# Reading a minibinder against a CGGC domain-containing protein

Our target is a CGGC domain-containing protein from Desulfatibacillum, and the sequence shown may be one domain of it.

Target sequence: MEKIGIIRCEKNETTCPLVGCIKPIAGKAQAYKDYEDPQLMGVFTCRCPGDNVVELAGIMKKKGIEFIHFPTCLFSTKTEDGWASEPGGFCGKLPELMKAVHEATGLPVVAGTGHLPKGHIVEVVK

The binder is a minibinder of 67 residues.

Starting binder sequence: SSSNDDALERVFAFAYRGFPEFRRVADDFARREGVPVGPDFNPARAFTREQLDRFLDEWDDYLIAAQ

Predicted starting complex, target first:
């Protein structure tokens, strides 16, 4: 059983309940396809520009979270042709945040949840 | 597994009860599809797989437009 945590962005916290991020866990799909039995342990909010992510990462590790995911919408958006990395998502600091979270915990940090663009190779900092 | 099915129902209950626009879009979709909306309504239980996919596509369009 893999224990998953999600760090979501505050920018859509009041509008997006993360159904697109969580639904594919049940189907072992998208960014979760290689897990044996993924279990969502918590959802945590990055306060832009992310001064709090190292503190969150520490809490997540203490709670037994083993894999930390950032949502796909941080680097992708829905277009008329489907989900795509162009023109990008709404987080301009994602690589730096992923590095900081990994350095703070030693845990694998995954860029993606649901709605991965077609052909997208999931980035993991480990 | 049945634990993942329970988790799916919980996230849709969370969304439906806690997010007014999610509820409004779900209720409107259910009405258009002839799906009853009662006290225990949950999109994960009430919609067929095909309906749920179409509902979530509409919801995703709403989210993108709202950002």

Every structure here is computed, and every verdict on binding is a prediction drawn from a modelled interface, not a measurement.

## Helix 1, the loop at 19 and the P17 surface

In trial 1 we take the starting design as the reference, meaning the best design so far, and make three substitutions: N to D at position 4, F to A at position 14, and D to G at position 60. The predicted interface is likely far worse than the reference's, so the reference stays. In the reference, N4 on helix 1 sits against the target's A26 and hydrogen-bonds to its Q39. F14, also on helix 1, covers the target's P17, while D60 on helix 3 touches W83 and hydrogen-bonds to H115. The variant's modelled pose is too uncertain to read contacts from. My inference is that alanine and glycine are too small to replace what F14 and D60 offer, but the three changes can't be separated.

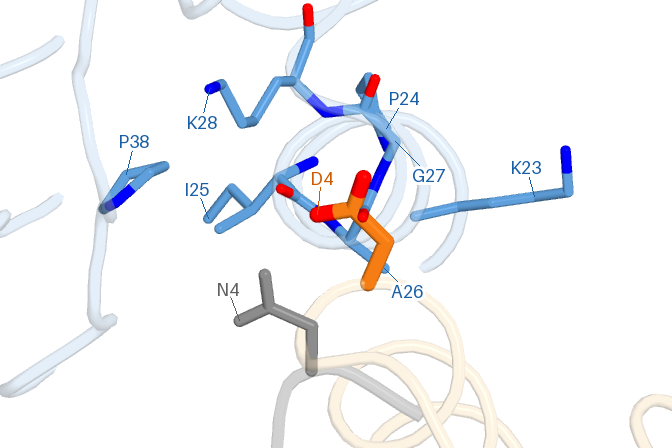
N to D at position 4, laid onto the earlier design's pose, with the old side chain gray, the new one orange and target residues including K23, A26 and P38 blue. Only one of the repeated predictions is pictured each time, with dashes for its possible hydrogen bonds; the discussion ignores those that don't recur across predictions.

Trial 2 goes back to the same reference with F to H at position 19 and D to Y at position 61. If this pair goes ahead, the reference is predicted to be the better binder of the target, by a wide margin, and it stays. F19 sits in the loop after helix 1 and lies across the target's T14, T15, C16 and P17. D61, on helix 3, forms a salt bridge with the target's K78. Again the new pose can't be trusted in detail. Tyrosine carries no negative charge to offer K78, which may be part of the trouble, though histidine arrives at the same time.

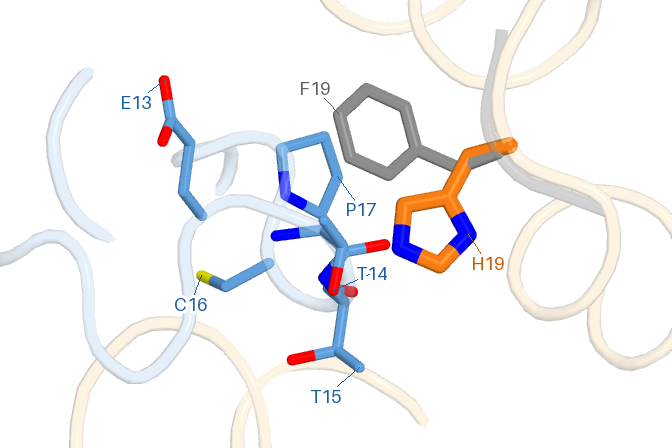
F to H at position 19, laid onto the earlier design's pose, beside target residues E13, T14, T15, C16 and P17.

Trial 3 is a single substitution, A to L at position 15. In our computational screen, it is predicted to weaken binding badly, and the reference stays. A15 is on helix 1, where its small side chain rests against the target's P17. The model gives no reliable placement for the leucine. Since nothing else changes, the drop belongs to this position, and the likely reason is size: leucine is much bulkier than alanine, and there may be no room for it.

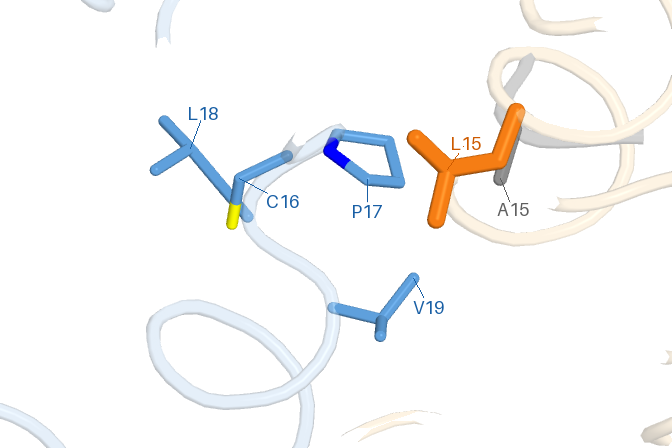
A to L at position 15, laid onto the earlier design's pose, beside target residues C16, P17, L18 and V19.

## The F90 contact and the start of helix 1

Trial 4 combines Y to F at position 62 with Q to M at position 67. Modeling suggests that the binder gains affinity for the target, so both substitutions are carried forward into a new reference. Position 62, on helix 3, has no steady contact with the target before or after. Position 67 is the last residue of the chain, and it touches the target's F90 as glutamine and as methionine. Elsewhere, the binder's F12 now reaches the target's K23 as well. Methionine is less polar than glutamine and probably suits an aromatic neighbor better, but the pair is not tested apart.

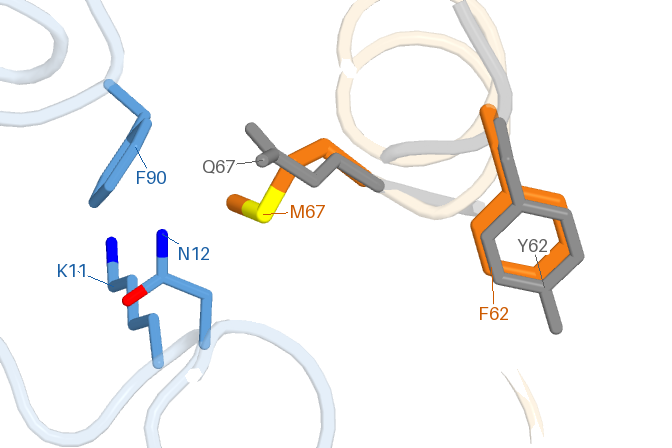
Q to M at position 67 and Y to F at position 62, with target residues K11, N12 and F90.

Trial 5 returns to N to D at position 4, this time alone and on the new reference. Looking at this substitution, the predicted verdict is favorable, and D4 is carried forward. The asparagine side chain hydrogen-bonds to the backbone of the target's A26 and also rests against that residue. The aspartate keeps the contact but loses the hydrogen bond, so the contacts don't explain the gain. One possibility lies within the binder: a negative side chain near the start of a helix tends to steady it.

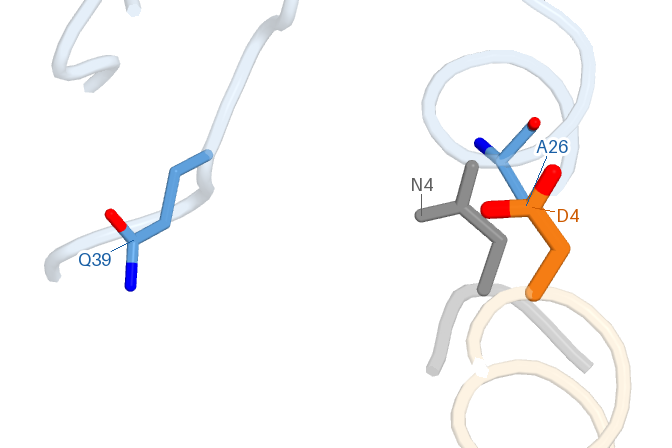
N to D at position 4, with target residues A26 and Q39.

Trial 6 makes three substitutions: L to E at position 8, A to L at position 15, and I to E at position 64. Here's my read on the set: probably a large loss in predicted affinity, and the reference holds. In the reference, L8 on helix 1 lies against the target's K23 and A26, A15 against P17, and I64 on helix 3 against K78 and W83. No dependable pose comes back for the variant. The leucine at 15 already looks costly by itself in the starting design, so its bulk may account for much of this. The two glutamates remain unjudged.

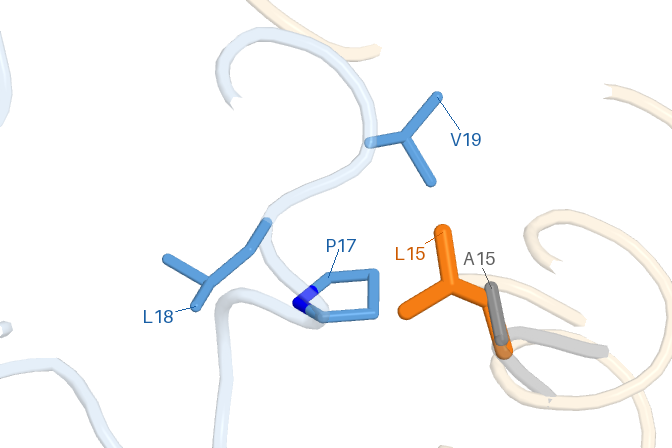
A to L at position 15, laid onto the earlier design's pose, beside target residues P17, L18 and V19.

## Helix 2, and the V19 and K23 patch

Trial 7 is E to D at position 21, on helix 2. The predicted interface is likely about equal to the reference's, and the reference stays as it is, with E21. The glutamate has no steady contact with the target, and the aspartate only grazes T15. The charge is the same and little is touched either way, which fits a neutral result.

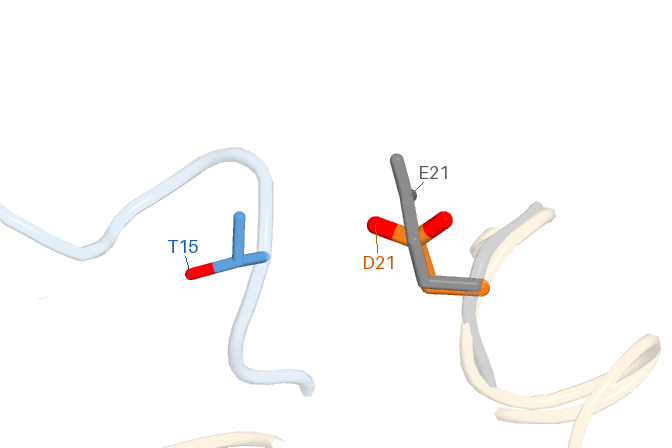
E to D at position 21, with target residue T15.

Trial 8 is F to S at position 12. If it goes ahead, the reference is predicted to be much the better binder of the target, and it is kept. F12 sits on helix 1, with its ring against the target's V19 and K23. The serine has no steady contact with the target at all. The binder's D53, on helix 3, does pick up a salt bridge with K23, but that evidently doesn't make up for the loss in the model. The likely reason is that small, polar serine can't replace a large nonpolar surface beside V19.

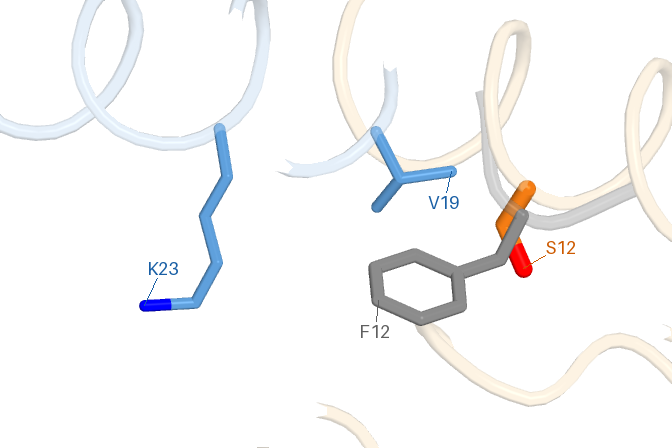
F to S at position 12, with target residues V19 and K23.

Trial 9 pairs D to N at position 4 with A to T at position 15. In our computational screen, the pair is predicted to weaken binding severely, so D4 and A15 both stay. D4 rests against the target's A26, and A15 against P17. The variant's pose is not reliable enough to compare. Putting asparagine back at 4 simply undoes an earlier gain, so threonine may well add to the damage. It is larger and more polar than alanine, in a spot that lies against a proline.

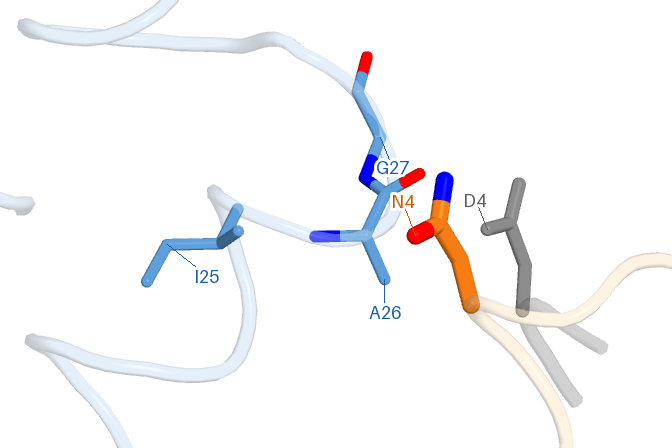
D to N at position 4, laid onto the earlier design's pose, beside target residues I25, A26 and G27.

## Helix 3 facing K78, W83 and H115

Trial 10 changes two neighbors on helix 3, D to G at position 60 and D to R at position 61. Modeling suggests that the binder loses a great deal of affinity for the target, and the reference is unchanged. D60 touches the target's W83 and hydrogen-bonds to H115, while D61 forms its salt bridge with K78. The new contacts can't be read with confidence. Arginine places a positive charge where the target already has a positive lysine, and that repulsion is a plausible cause, though glycine could contribute too.

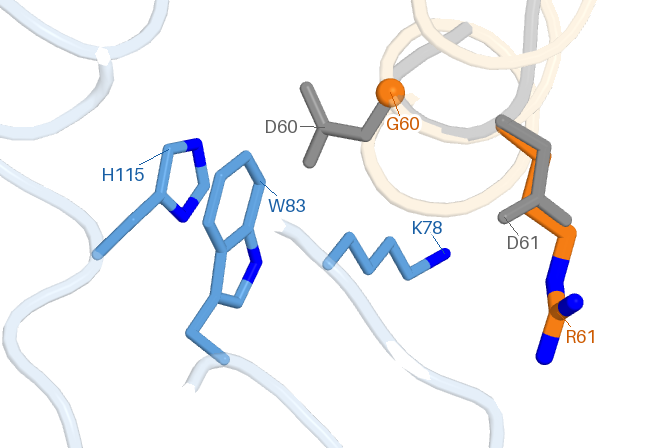
D to G at position 60 and D to R at position 61, laid onto the earlier design's pose, beside target residues K78, W83 and H115.

Trial 11 joins F to M at position 12 with D to E at position 60. Looking at the pair, the predicted verdict is unfavorable, and the reference stays. The methionine just brushes the target's V19 and no longer reaches K23. The glutamate, by contrast, keeps the contact with W83 and the hydrogen bond to H115, and also lies against H115. The weaker cover at 12 is therefore the likelier source of the drop, but the pair is not split to check.

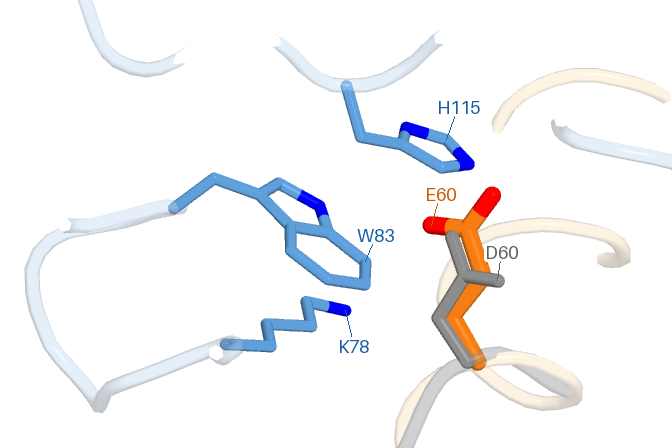
D to E at position 60, with target residues K78, W83 and H115.

Trial 12 has F to Y at position 14, D to E at position 57, and I to L at position 64. Here's my read: probably a loss in predicted affinity, with the reference kept. Y14 still covers the target's P17. In the reference, D57 on helix 3 meets K78 twice, through a backbone hydrogen bond and a side-chain salt bridge, and E57 keeps only the salt bridge. L64 holds K78 but lets go of W83, and F12 lets go of K23. The thinner hold on K78 at position 57 may matter, but three changes at once leave the cause open.

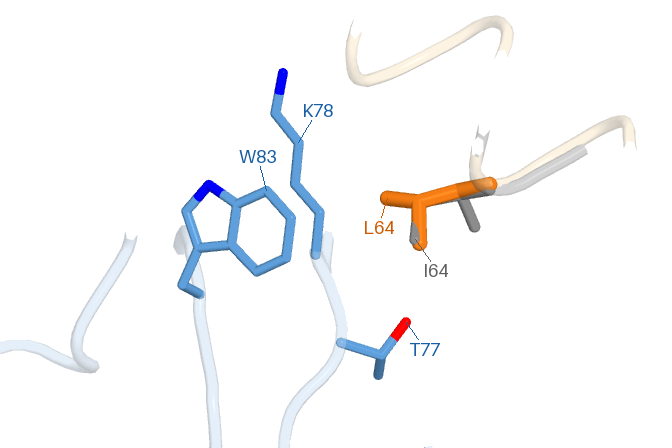
I to L at position 64, with target residues T77, K78 and W83.

Trial 13 is I to T at position 64 alone. The predicted interface is likely about equal to the reference's, which stays with I64. The isoleucine lies against the target's K78 and W83, whereas the threonine only skims T77 and K78. Meanwhile the binder's D61 gains a closer contact with K78, which may offset what is lost at 64.

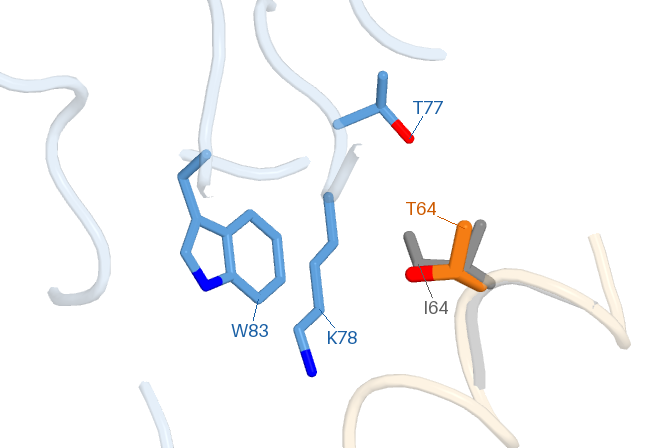
I to T at position 64, with target residues T77, K78 and W83.

## The T15 edge

Trial 14 brings together E to D at position 21, R to D at position 49, and W to Y at position 59. If this set goes ahead, the reference is predicted to be outperformed as a binder of the target, so all three are carried forward. W59, on helix 3, lies against the target's P17. Y59 gives that up, and its side chain hydrogen-bonds to the backbone of T15. D21 again grazes T15, and position 49, also on helix 3, has no steady target contact either way. Around them, the binder's L56 reaches V19 and F62 reaches T15, while V11 loses V19. The aspartate at 21 looks neutral when tried alone, so the tyrosine's polar hydroxyl is a reasonable suspect, but the change at 49 can't be ruled out.

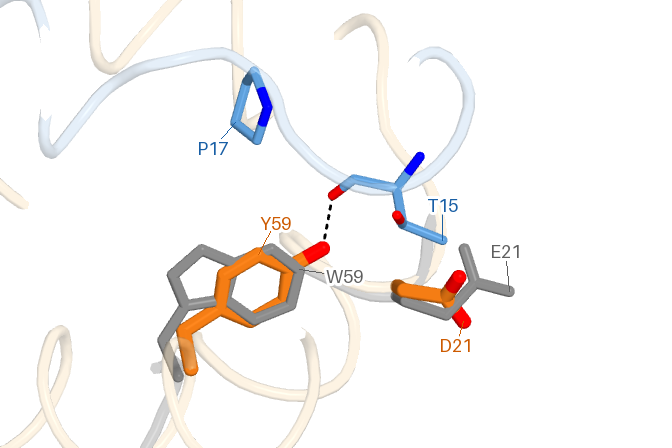
W to Y at position 59 and E to D at position 21, with target residues T15 and P17.

Trial 15 is D to N at position 53, on helix 3. In our computational screen, it is predicted to leave binding about unchanged, and the reference keeps D53. Both side chains make only a faint contact with the target's K23. With so slight a contact, losing the negative charge probably costs little.

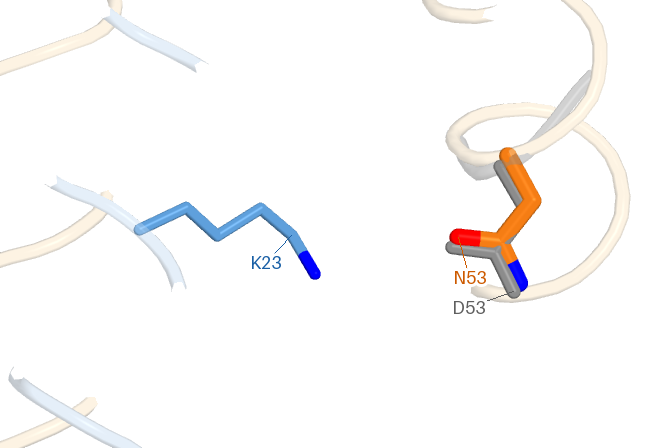
D to N at position 53, with target residue K23.

Trial 16 replaces two aromatics on helix 3, with Y to D at position 59 and F to Q at position 62. Modeling suggests that the binder loses much of its affinity for the target, and the reference stays. Y59 hydrogen-bonds to the T15 backbone and F62 lies against the same residue. The variant gives no pose worth interpreting. Both replacements discard an aromatic ring beside T15, which may be the cause, although the two losses aren't separated.

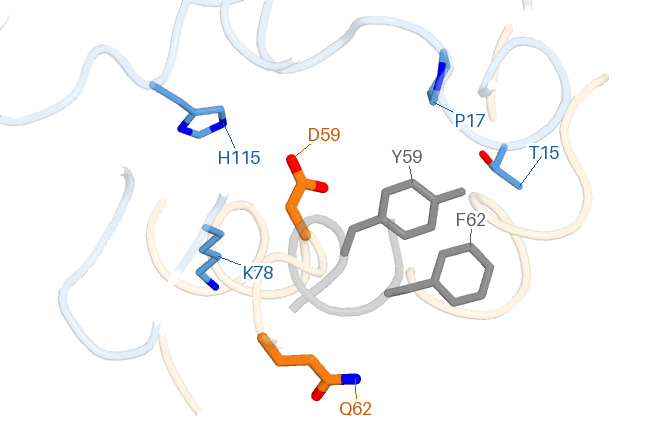
Y to D at position 59 and F to Q at position 62, laid onto the earlier design's pose, beside target residues T15, P17, K78 and H115.

## K78, P17 and K23 again

Trial 17 takes F to Y at position 14, D to N at position 57, and D to L at position 61. Looking at the set, the predicted verdict is unfavorable, so the reference is kept. Y14 holds its place on the target's P17. N57 hydrogen-bonds to K78 but has no salt bridge, and L61 touches K78 without one. So K78 is still contacted, yet both negative charges that face it are gone. That is the likeliest reason for the drop, with the tyrosine's share unknown.

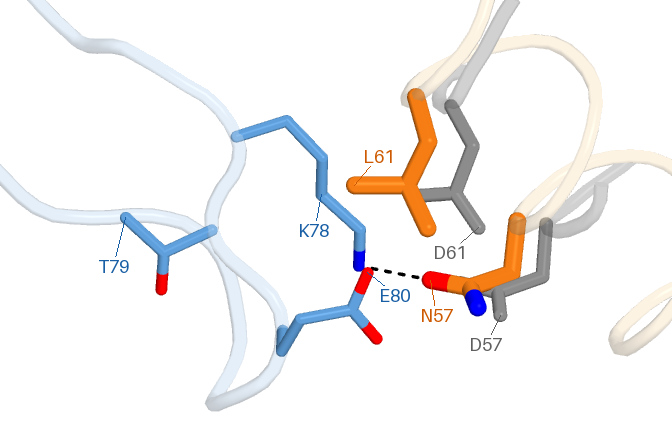
D to N at position 57 and D to L at position 61, with target residues K78, T79 and E80.

Trial 18 pairs F to W at position 22 with D to N at position 61. Here's my read: probably a large loss in predicted affinity, and the reference remains. F22, on helix 2, lies against the target's P17 and V19, and D61 again supplies its salt bridge to K78. The model doesn't settle on a believable pose. Tryptophan is larger than phenylalanine and may not fit, but asparagine also removes a useful charge, so the blame stays shared.

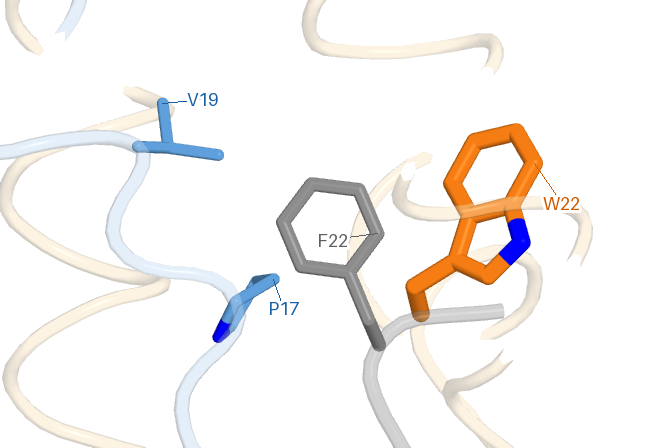
F to W at position 22, with target residues P17 and V19.

Trial 19 combines D to S at position 53, L to F at position 56, and M to Q at position 67. The predicted interface is likely far worse than the reference's, which stays. S53 loses the faint touch on the target's K23. F56, on helix 3, still meets V19 and K23, and Q67 still meets F90, but the binder's F14 comes away from P17. Most contacts survive, so they don't fully explain so large a drop.

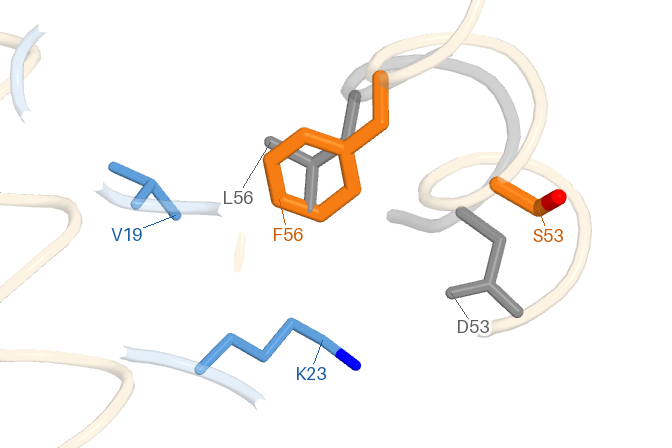
L to F at position 56 and D to S at position 53, with target residues V19 and K23.

## The design that leads

The best design overall is the one from trial 14. It carries D4, D21, D49, Y59, F62 and M67, and it is predicted to be far better than the starting design.

Final binder sequence: SSSDDDALERVFAFAYRGFPDFRRVADDFARREGVPVGPDFNPARAFTDEQLDRFLDEYDDFLIAAM

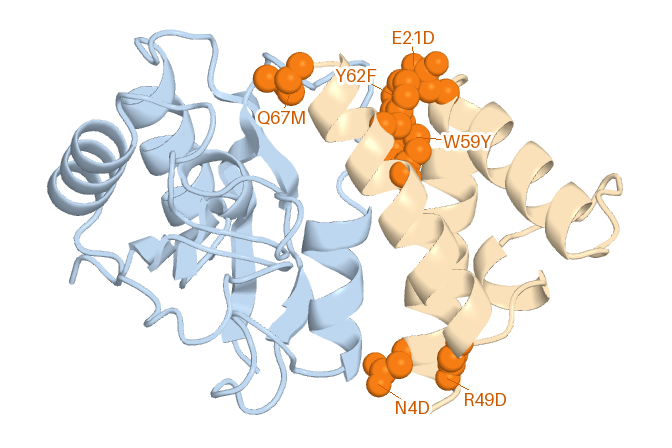
The whole final complex, with the target pale blue, the binder pale orange, and the side chains that differ from the start shown as orange spheres.

## What this target wants from a binder

The predictions favor a nonpolar face on helix 1, set against the target's P17, V19 and K23. Position 12 wants a large aromatic: serine alone fails badly, and methionine does no better in company. Position 15 wants to stay small, since leucine alone is costly and threonine appears only in a losing pair. F14, F19 and F22 look worth keeping, though their replacements were always tried alongside other changes. At position 4, aspartate is favored over asparagine, for reasons the contacts don't show.

On helix 3, the predictions favor negative charge facing K78, from D57 and D61. No replacement at either position appears in a winning trial, but none is tested alone. D60 suits W83 and H115. Glutamate can keep those contacts, while glycine appears only in heavy losses. Near T15, Y59 and F62 look like a good pair, and M67 seems to suit F90, again with the doubt that comes from combined changes.

Some positions are forgiving: D at 21, N at 53 and T at 64 each change little alone. What the predictions advise against is bulk at 15, lost aromatic cover at 12 and, more tentatively, giving up the negative charges that face K78.